# Side-chain changes in a nanobody against biotin carboxyl carrier protein

Target, the biotin carboxyl carrier protein of an alphaproteobacterial acetyl-CoA carboxylase: MAIIQIVPPVPGILYLSPTPGAALFKQPGDAVAAGETVALVEVMKSFLPVEAEAAGTFVRYLVDNEANVEPDQAVCEIEG

Starting nanobody: EVKLVESGGGLVQPGGSLRLSCAASGSISSLMIVGWYRQTPGKQRDLVADIIGPSRIDYGDSVKGRFTISRDNTKNTVYLQMNSLKPEDTAVYYCYGLDADDEEYWGQGTQVTVSS

The predicted pose of the binder on its target:
């Protein structure tokens, strides 16, 4: 079982849910499909999906909602 | 689908106050950005205030300290409290929303006129 770290495609502000006050995109133990959105990153008030590179089981988020993130910074882990 | 409808505009004297409301059909919590823009004839729409995500708020420089934006998700409403109004604040005020798919939503606008 390999741990896969997901990074944002661009630097920005990370959101862990699809809208304010909604449940998180993923909870520990959730199935994740390749290409599935697990977070949003905001750049200049535009929102881009942060997508899983591979299918697996969601382990945890590594950063808090509204954290500033960089493209080389892992934001969540998936177990493949 | 979200539809935005403004209310609360009108005529007010300089130094006065108005409170604008923006009611959303559907859920306002479905919007990542909610806010207010204003436009005078012949000019582009200018940001007045917006709320980004759960808590980040931006104000336009000319209204900072005088206007306060807020939202009430239980009432599906965004408010703009406008204090210490000046003739320069005269404009059509538009409610604005942006969802997570970058789809924009605009109200039809409400006229605010500040004049003695």

The site on the target combines strand residues I13, Y15, L40, E42, S46, F47 and E66 with loop residues S17, P18, T19, P20, F25, K45 and N65. Nanobody numbering runs sequentially along the chain and follows no antibody scheme.

All structures and binding effects here are computed and would need testing in the laboratory. Each mutant is built on and compared with the reference, the best design so far, which is initially the starting nanobody.

## I33F and R56G

The nanobody's I33, in CDR1, lies against target K45 and F47, while R56 in CDR2 forms a salt bridge with target E42. Changing both is expected to reduce affinity, and the mutant has no reliable docked pose. The ring may crowd the interface, or the missing charge may be responsible.

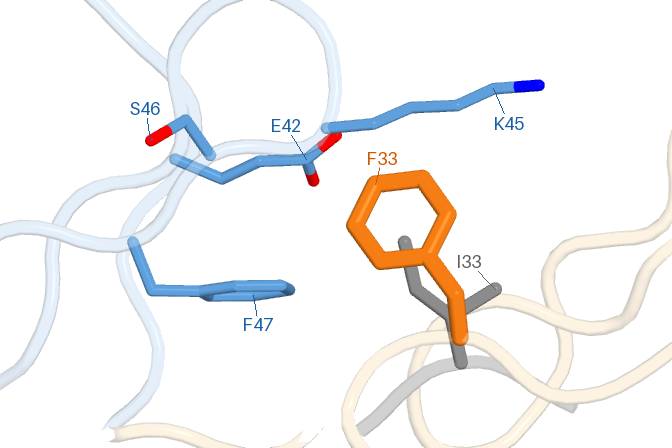
I33F overlaid on the reference pose near target E42, K45 and F47, with the old side chain gray, the new one orange and the target blue. Only one of the repeated predictions is pictured each time, with dashes for its possible hydrogen bonds; the text goes by what most predictions agree on, which may be fewer bonds.

## G53N and A100S

G53 in CDR2 grazes target Y15 and P20, and A100 in CDR3 just reaches target P18, L40 and F47. Lower affinity is expected for this pair, whose placement on the target is uncertain. Both changes put polar groups beside largely nonpolar surface, which may be unfavorable.

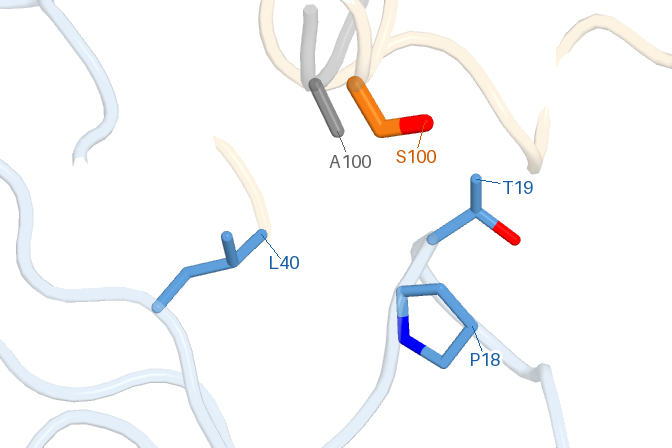
A100S overlaid on the reference pose beside target P18, T19 and L40.

## M32F and R56K

M32 in CDR1 rests on target Y15, T19 and F47, and R56 pairs with target E42. This mutant is expected to reduce affinity and yields no trustworthy complex. Lysine keeps the charge but has less reach than arginine, and phenylalanine is less pliable than methionine, so either could be at fault.

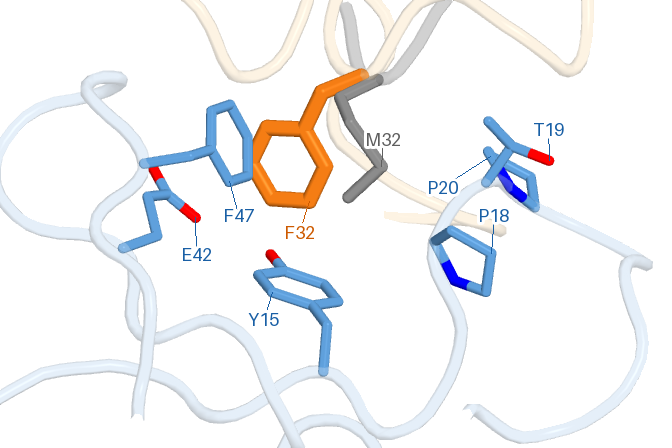
M32F overlaid on the reference pose among target Y15, T19 and F47.

## I52A

I52 in CDR2 sits against target K45. Trimming it to alanine is expected to reduce affinity. No dependable pose emerges after this single change, suggesting that the isoleucine provides useful nonpolar cover for the lysine's hydrocarbon stem.

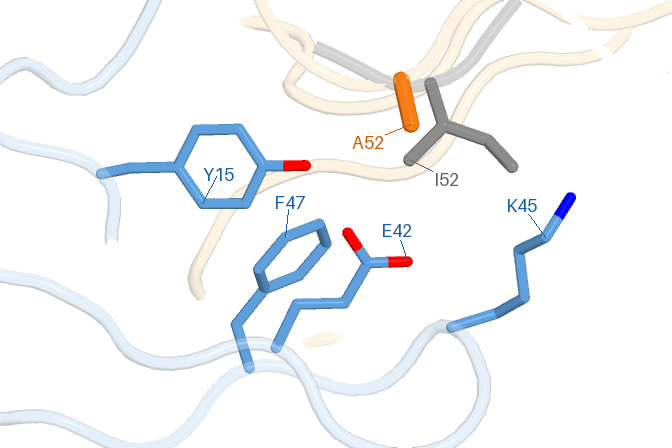
I52A with target Y15, E42, K45 and F47.

## D50N

D50 in CDR2 makes a salt bridge with target K45. Its neutral counterpart, asparagine, is expected to reduce affinity, and the docking becomes uncertain. Since the two side chains are nearly the same shape, the negative charge is probably what counts here.

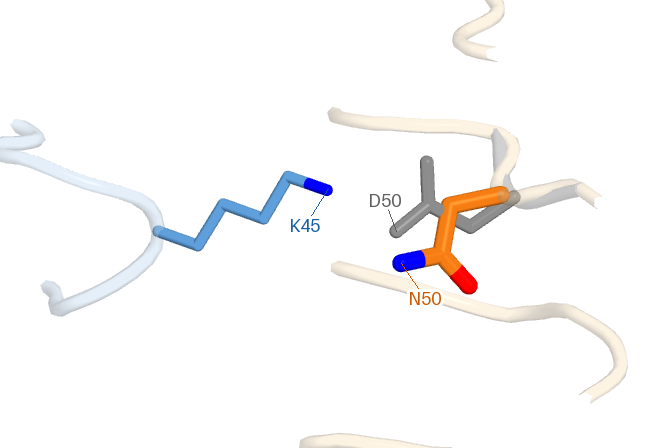
D50N overlaid on the reference pose next to target K45.

## D102N

D102 in CDR3 hydrogen-bonds to target S46 and to the backbone of target F47. The change to asparagine is expected to enhance affinity greatly, and this mutant becomes the reference.

N102 keeps the bond to the F47 backbone and loses the one to S46, so the contacts alone do not explain the gain. A neutral amide may be cheaper to strip of water, or may ease repulsion within the very acidic CDR3.

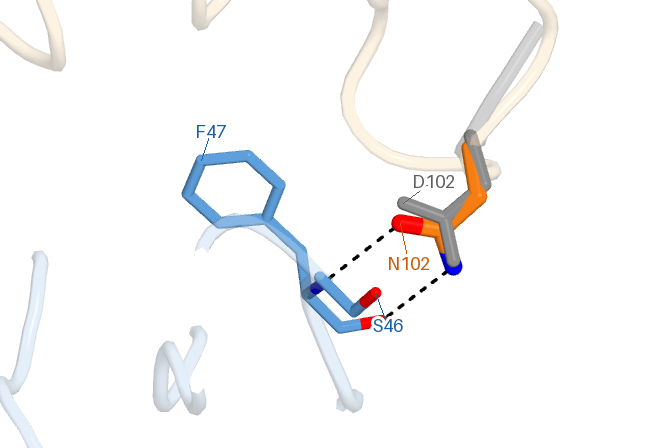
D102N beside target S46 and F47.

## I33Y

This mutant puts tyrosine where the nanobody's I33 contacts target K45 and F47. A large reduction in affinity is expected.

Y33 still touches K45 but no longer F47. Nanobody M32 picks up target P18, while nanobody D58 loses its salt bridge to K45. The larger ring seems to disturb the arrangement around the lysine.

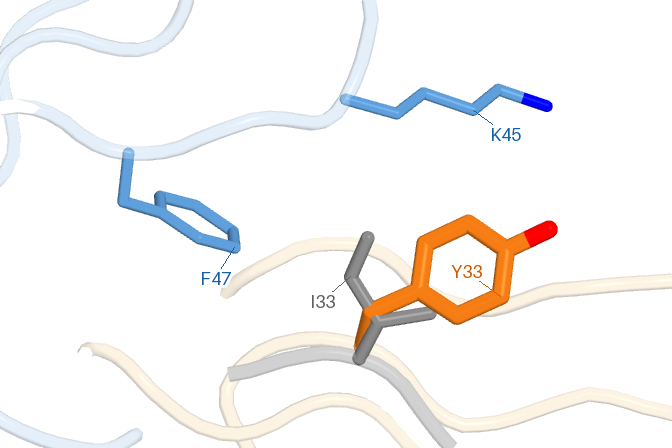
I33Y with target K45 and F47.

## P54V

P54 in CDR2 lies on target Y15 and E66. Valine is expected to leave affinity about the same, so the reference keeps proline.

V54 packs against target P20 instead, and its backbone hydrogen-bonds to E66, plausibly through the amide hydrogen that proline lacks. The old and new contacts appear to be a fair trade.

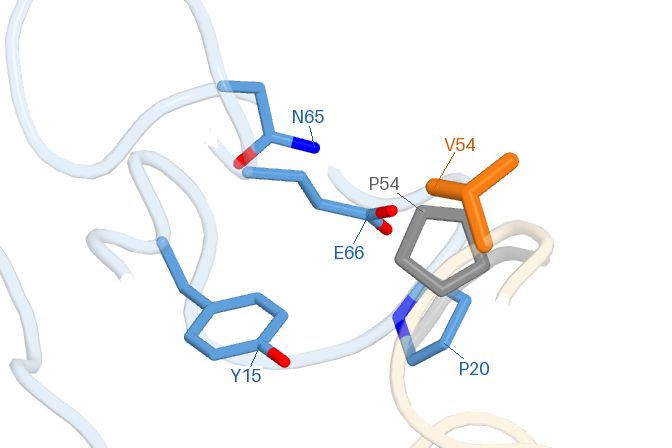
P54V among target Y15, P20, N65 and E66.

## M32W and I33Y

In the current reference, M32 touches target Y15, T19, L40 and F47, and its neighbor I33 touches K45 and F47. Aromatics at both positions are expected to reduce affinity sharply, with no credible pose. I33Y is already unfavorable alone, so the tryptophan's own effect is unknown.

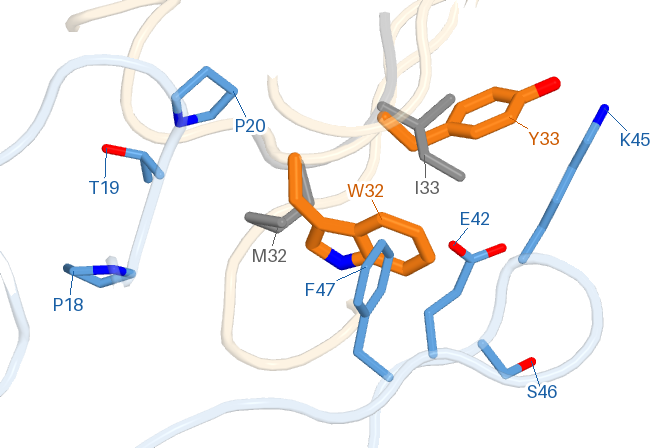
M32W and I33Y overlaid on the reference pose near target T19, K45 and F47.

## G53K and A100I

The nanobody's G53 has only glancing contact with target Y15 and P20, as does A100 with P18, L40 and F47. Enlarging both is expected to reduce affinity substantially, and the complex cannot be placed with confidence. Position 53 may lack room for a side chain, or branched isoleucine may fit poorly at 100.

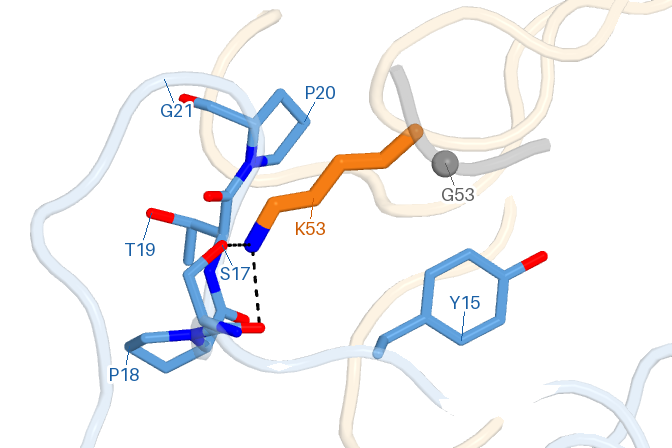
G53K near target Y15, S17, P18, T19 and P20.

## L98K and A100M

In CDR3, L98 leans on target F47, while A100 scarcely reaches P18, L40 and F47. Together, these changes are expected to enhance affinity, and both enter the reference.

K98 gives up the F47 packing and hydrogen-bonds to the backbone of target K45. M100 settles against target P18, F25 and L40, where a long, flexible side chain can plausibly cover nonpolar surface that alanine leaves open. Either change, or both, could supply the gain.

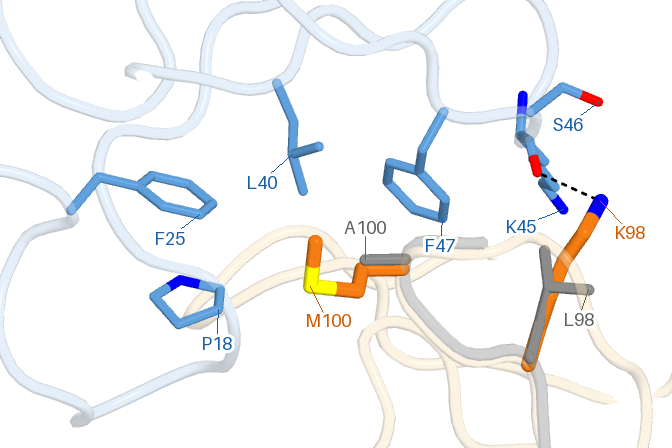
L98K and A100M with target P18, F25, L40, K45 and F47.

## D58Y and M100L

D58 in CDR2 forms a salt bridge with target K45, and M100 covers target P18, F25 and L40. Affinity is expected to fall when they become tyrosine and leucine.

Y58 finds no stable contact with the target, and L100 retains only P18. The lost charge pair and the shorter reach are both plausible causes.

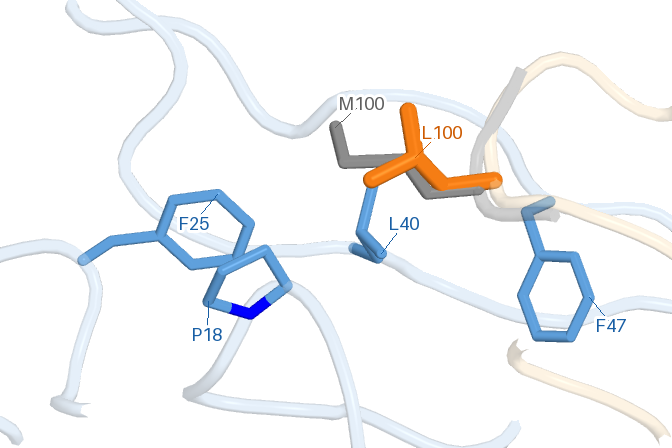
M100L beside target P18, F25, L40 and F47.

## D58E and D99E

These changes lengthen two nanobody acids: D58, paired with target K45, and D99 in CDR3, which brushes target F47. Essentially no change in affinity is expected, and the reference stands.

E58 preserves the salt bridge, and E99 remains at the margin of F47. At position 58, charge seems to matter more than exact length.

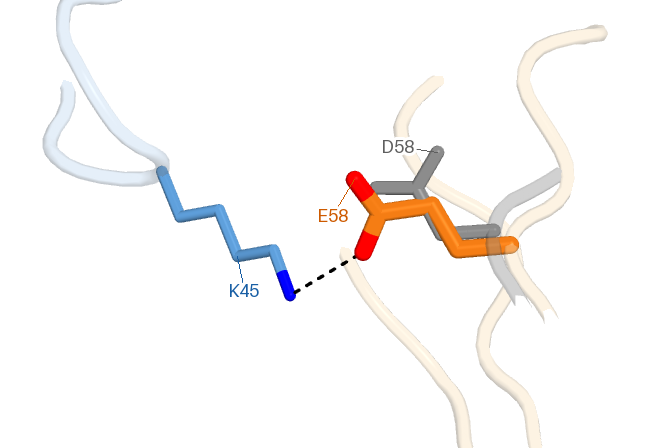
D58E next to target K45.

## I52K and R56S

I52 lies against target K45. In this reference, R56 packs on target I13 and hydrogen-bonds to Y15 as well as pairing with E42. The double change is expected to reduce affinity severely.

K52 takes over the salt bridge to E42 but leaves K45, and S56 only skims target E66. Supplying the positive charge from another position apparently cannot replace the other contacts of isoleucine and arginine.

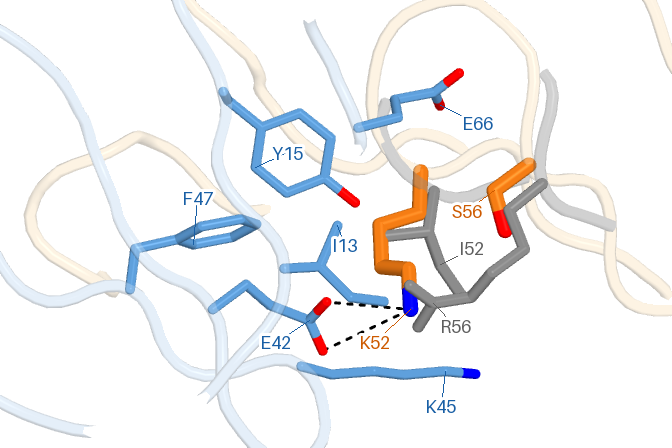
I52K and R56S with target I13, Y15, E42, K45 and E66.

## S30T and D50Y

S30 in CDR1 lightly touches target T19, and D50 pairs with target K45. This combination is expected to bring a large reduction in affinity.

T30 has no persistent target contact. Y50 packs against K45 without balancing its charge, and although nanobody I52 gains contact with target F47, the D58 salt bridge to K45 also disappears. Given the result for D50N, the loss of acidic partners for the lysine is the likelier cause.

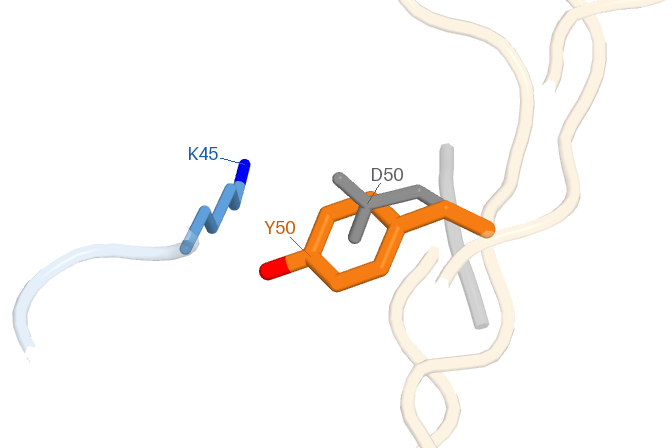
D50Y beside target K45.

## L31F and P54T

L31 in CDR1 sits at the fringe of target T19 and P20, while P54 rests on target Y15 and E66. The pair is expected to enhance affinity and is carried into the reference.

F31 stays as peripheral as the leucine. T54 packs on P20 and E66 and hydrogen-bonds to E66 through both backbone and side chain, while nanobody S55 loses its own bond to E66. Threonine resembles valine in shape but adds a hydroxyl, which could explain why this mutant fares better than P54V, though F31 may also contribute.

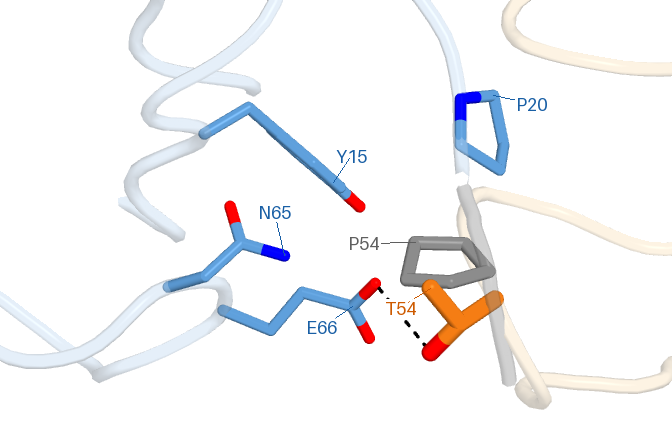
P54T among target Y15, P20, N65 and E66.

## I33Y in the updated reference

The nanobody now carries F31, T54, K98, M100 and N102, with I33 still against target K45 and F47. In this setting, tyrosine is expected to reduce affinity.

Y33 keeps both contacts, but its surroundings shift. Nanobody S30, M32 and I52 gain packing on target T19, P18 and E42, respectively. Meanwhile, T19 loses its hydrogen bond from the nanobody's S29 backbone and its contact with M32, and the D58 salt bridge to K45 breaks again. That recurring loss suggests that tyrosine interferes with the charge pairing around K45.

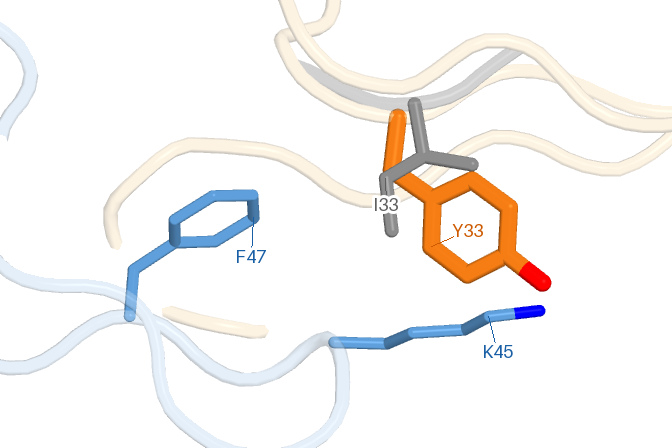
I33Y in the updated reference, with target K45 and F47.

## The best design

The best design combines L31F, P54T, L98K, A100M and D102N. Its modelled interface is confident, and it is expected to have much higher affinity than the starting nanobody.

Its sequence: EVKLVESGGGLVQPGGSLRLSCAASGSISSFMIVGWYRQTPGKQRDLVADIIGTSRIDYGDSVKGRFTISRDNTKNTVYLQMNSLKPEDTAVYYCYGKDMDNEEYWGQGTQVTVSS

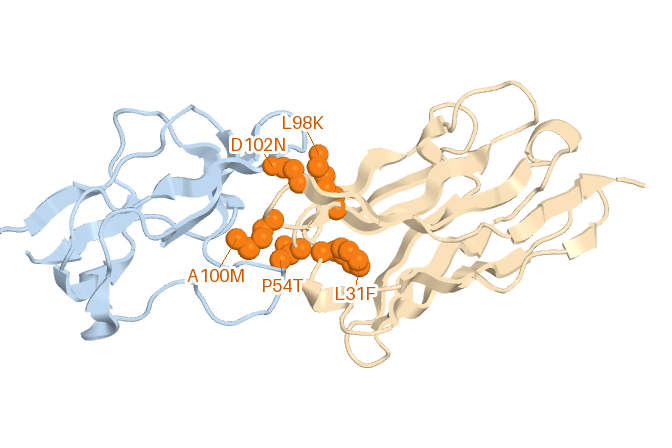
The final complex, with the target pale blue, the nanobody pale orange and side chains that differ from the start as orange spheres.

## What this target wants from a binder

The predictions favor a binder organized around target K45, with acids at nanobody positions 50 and 58, where 58 tolerates glutamate, and isoleucines at 33 and 52 against the lysine. Nearby, the favored design keeps R56 for target E42, M32 across Y15, T19 and F47, and the S29 backbone bond to T19.

In CDR3, neutral asparagine at 102, facing the target's F47 backbone, is the clearest single predicted gain. Methionine at 100, reaching target P18, F25 and L40, is favored together with lysine at 98, which bonds to the K45 backbone. In CDR2, threonine at 54 offers hydrogen bonds to target E66, with its predicted benefit seen alongside F31.

The predictions argue against removing the charge at 50, shrinking 52 to alanine or putting tyrosine at 33. Aromatics at 32 or 58, side chains at 53 and replacements for R56 also fare poorly, though only in company with other changes, so the case against each is less certain.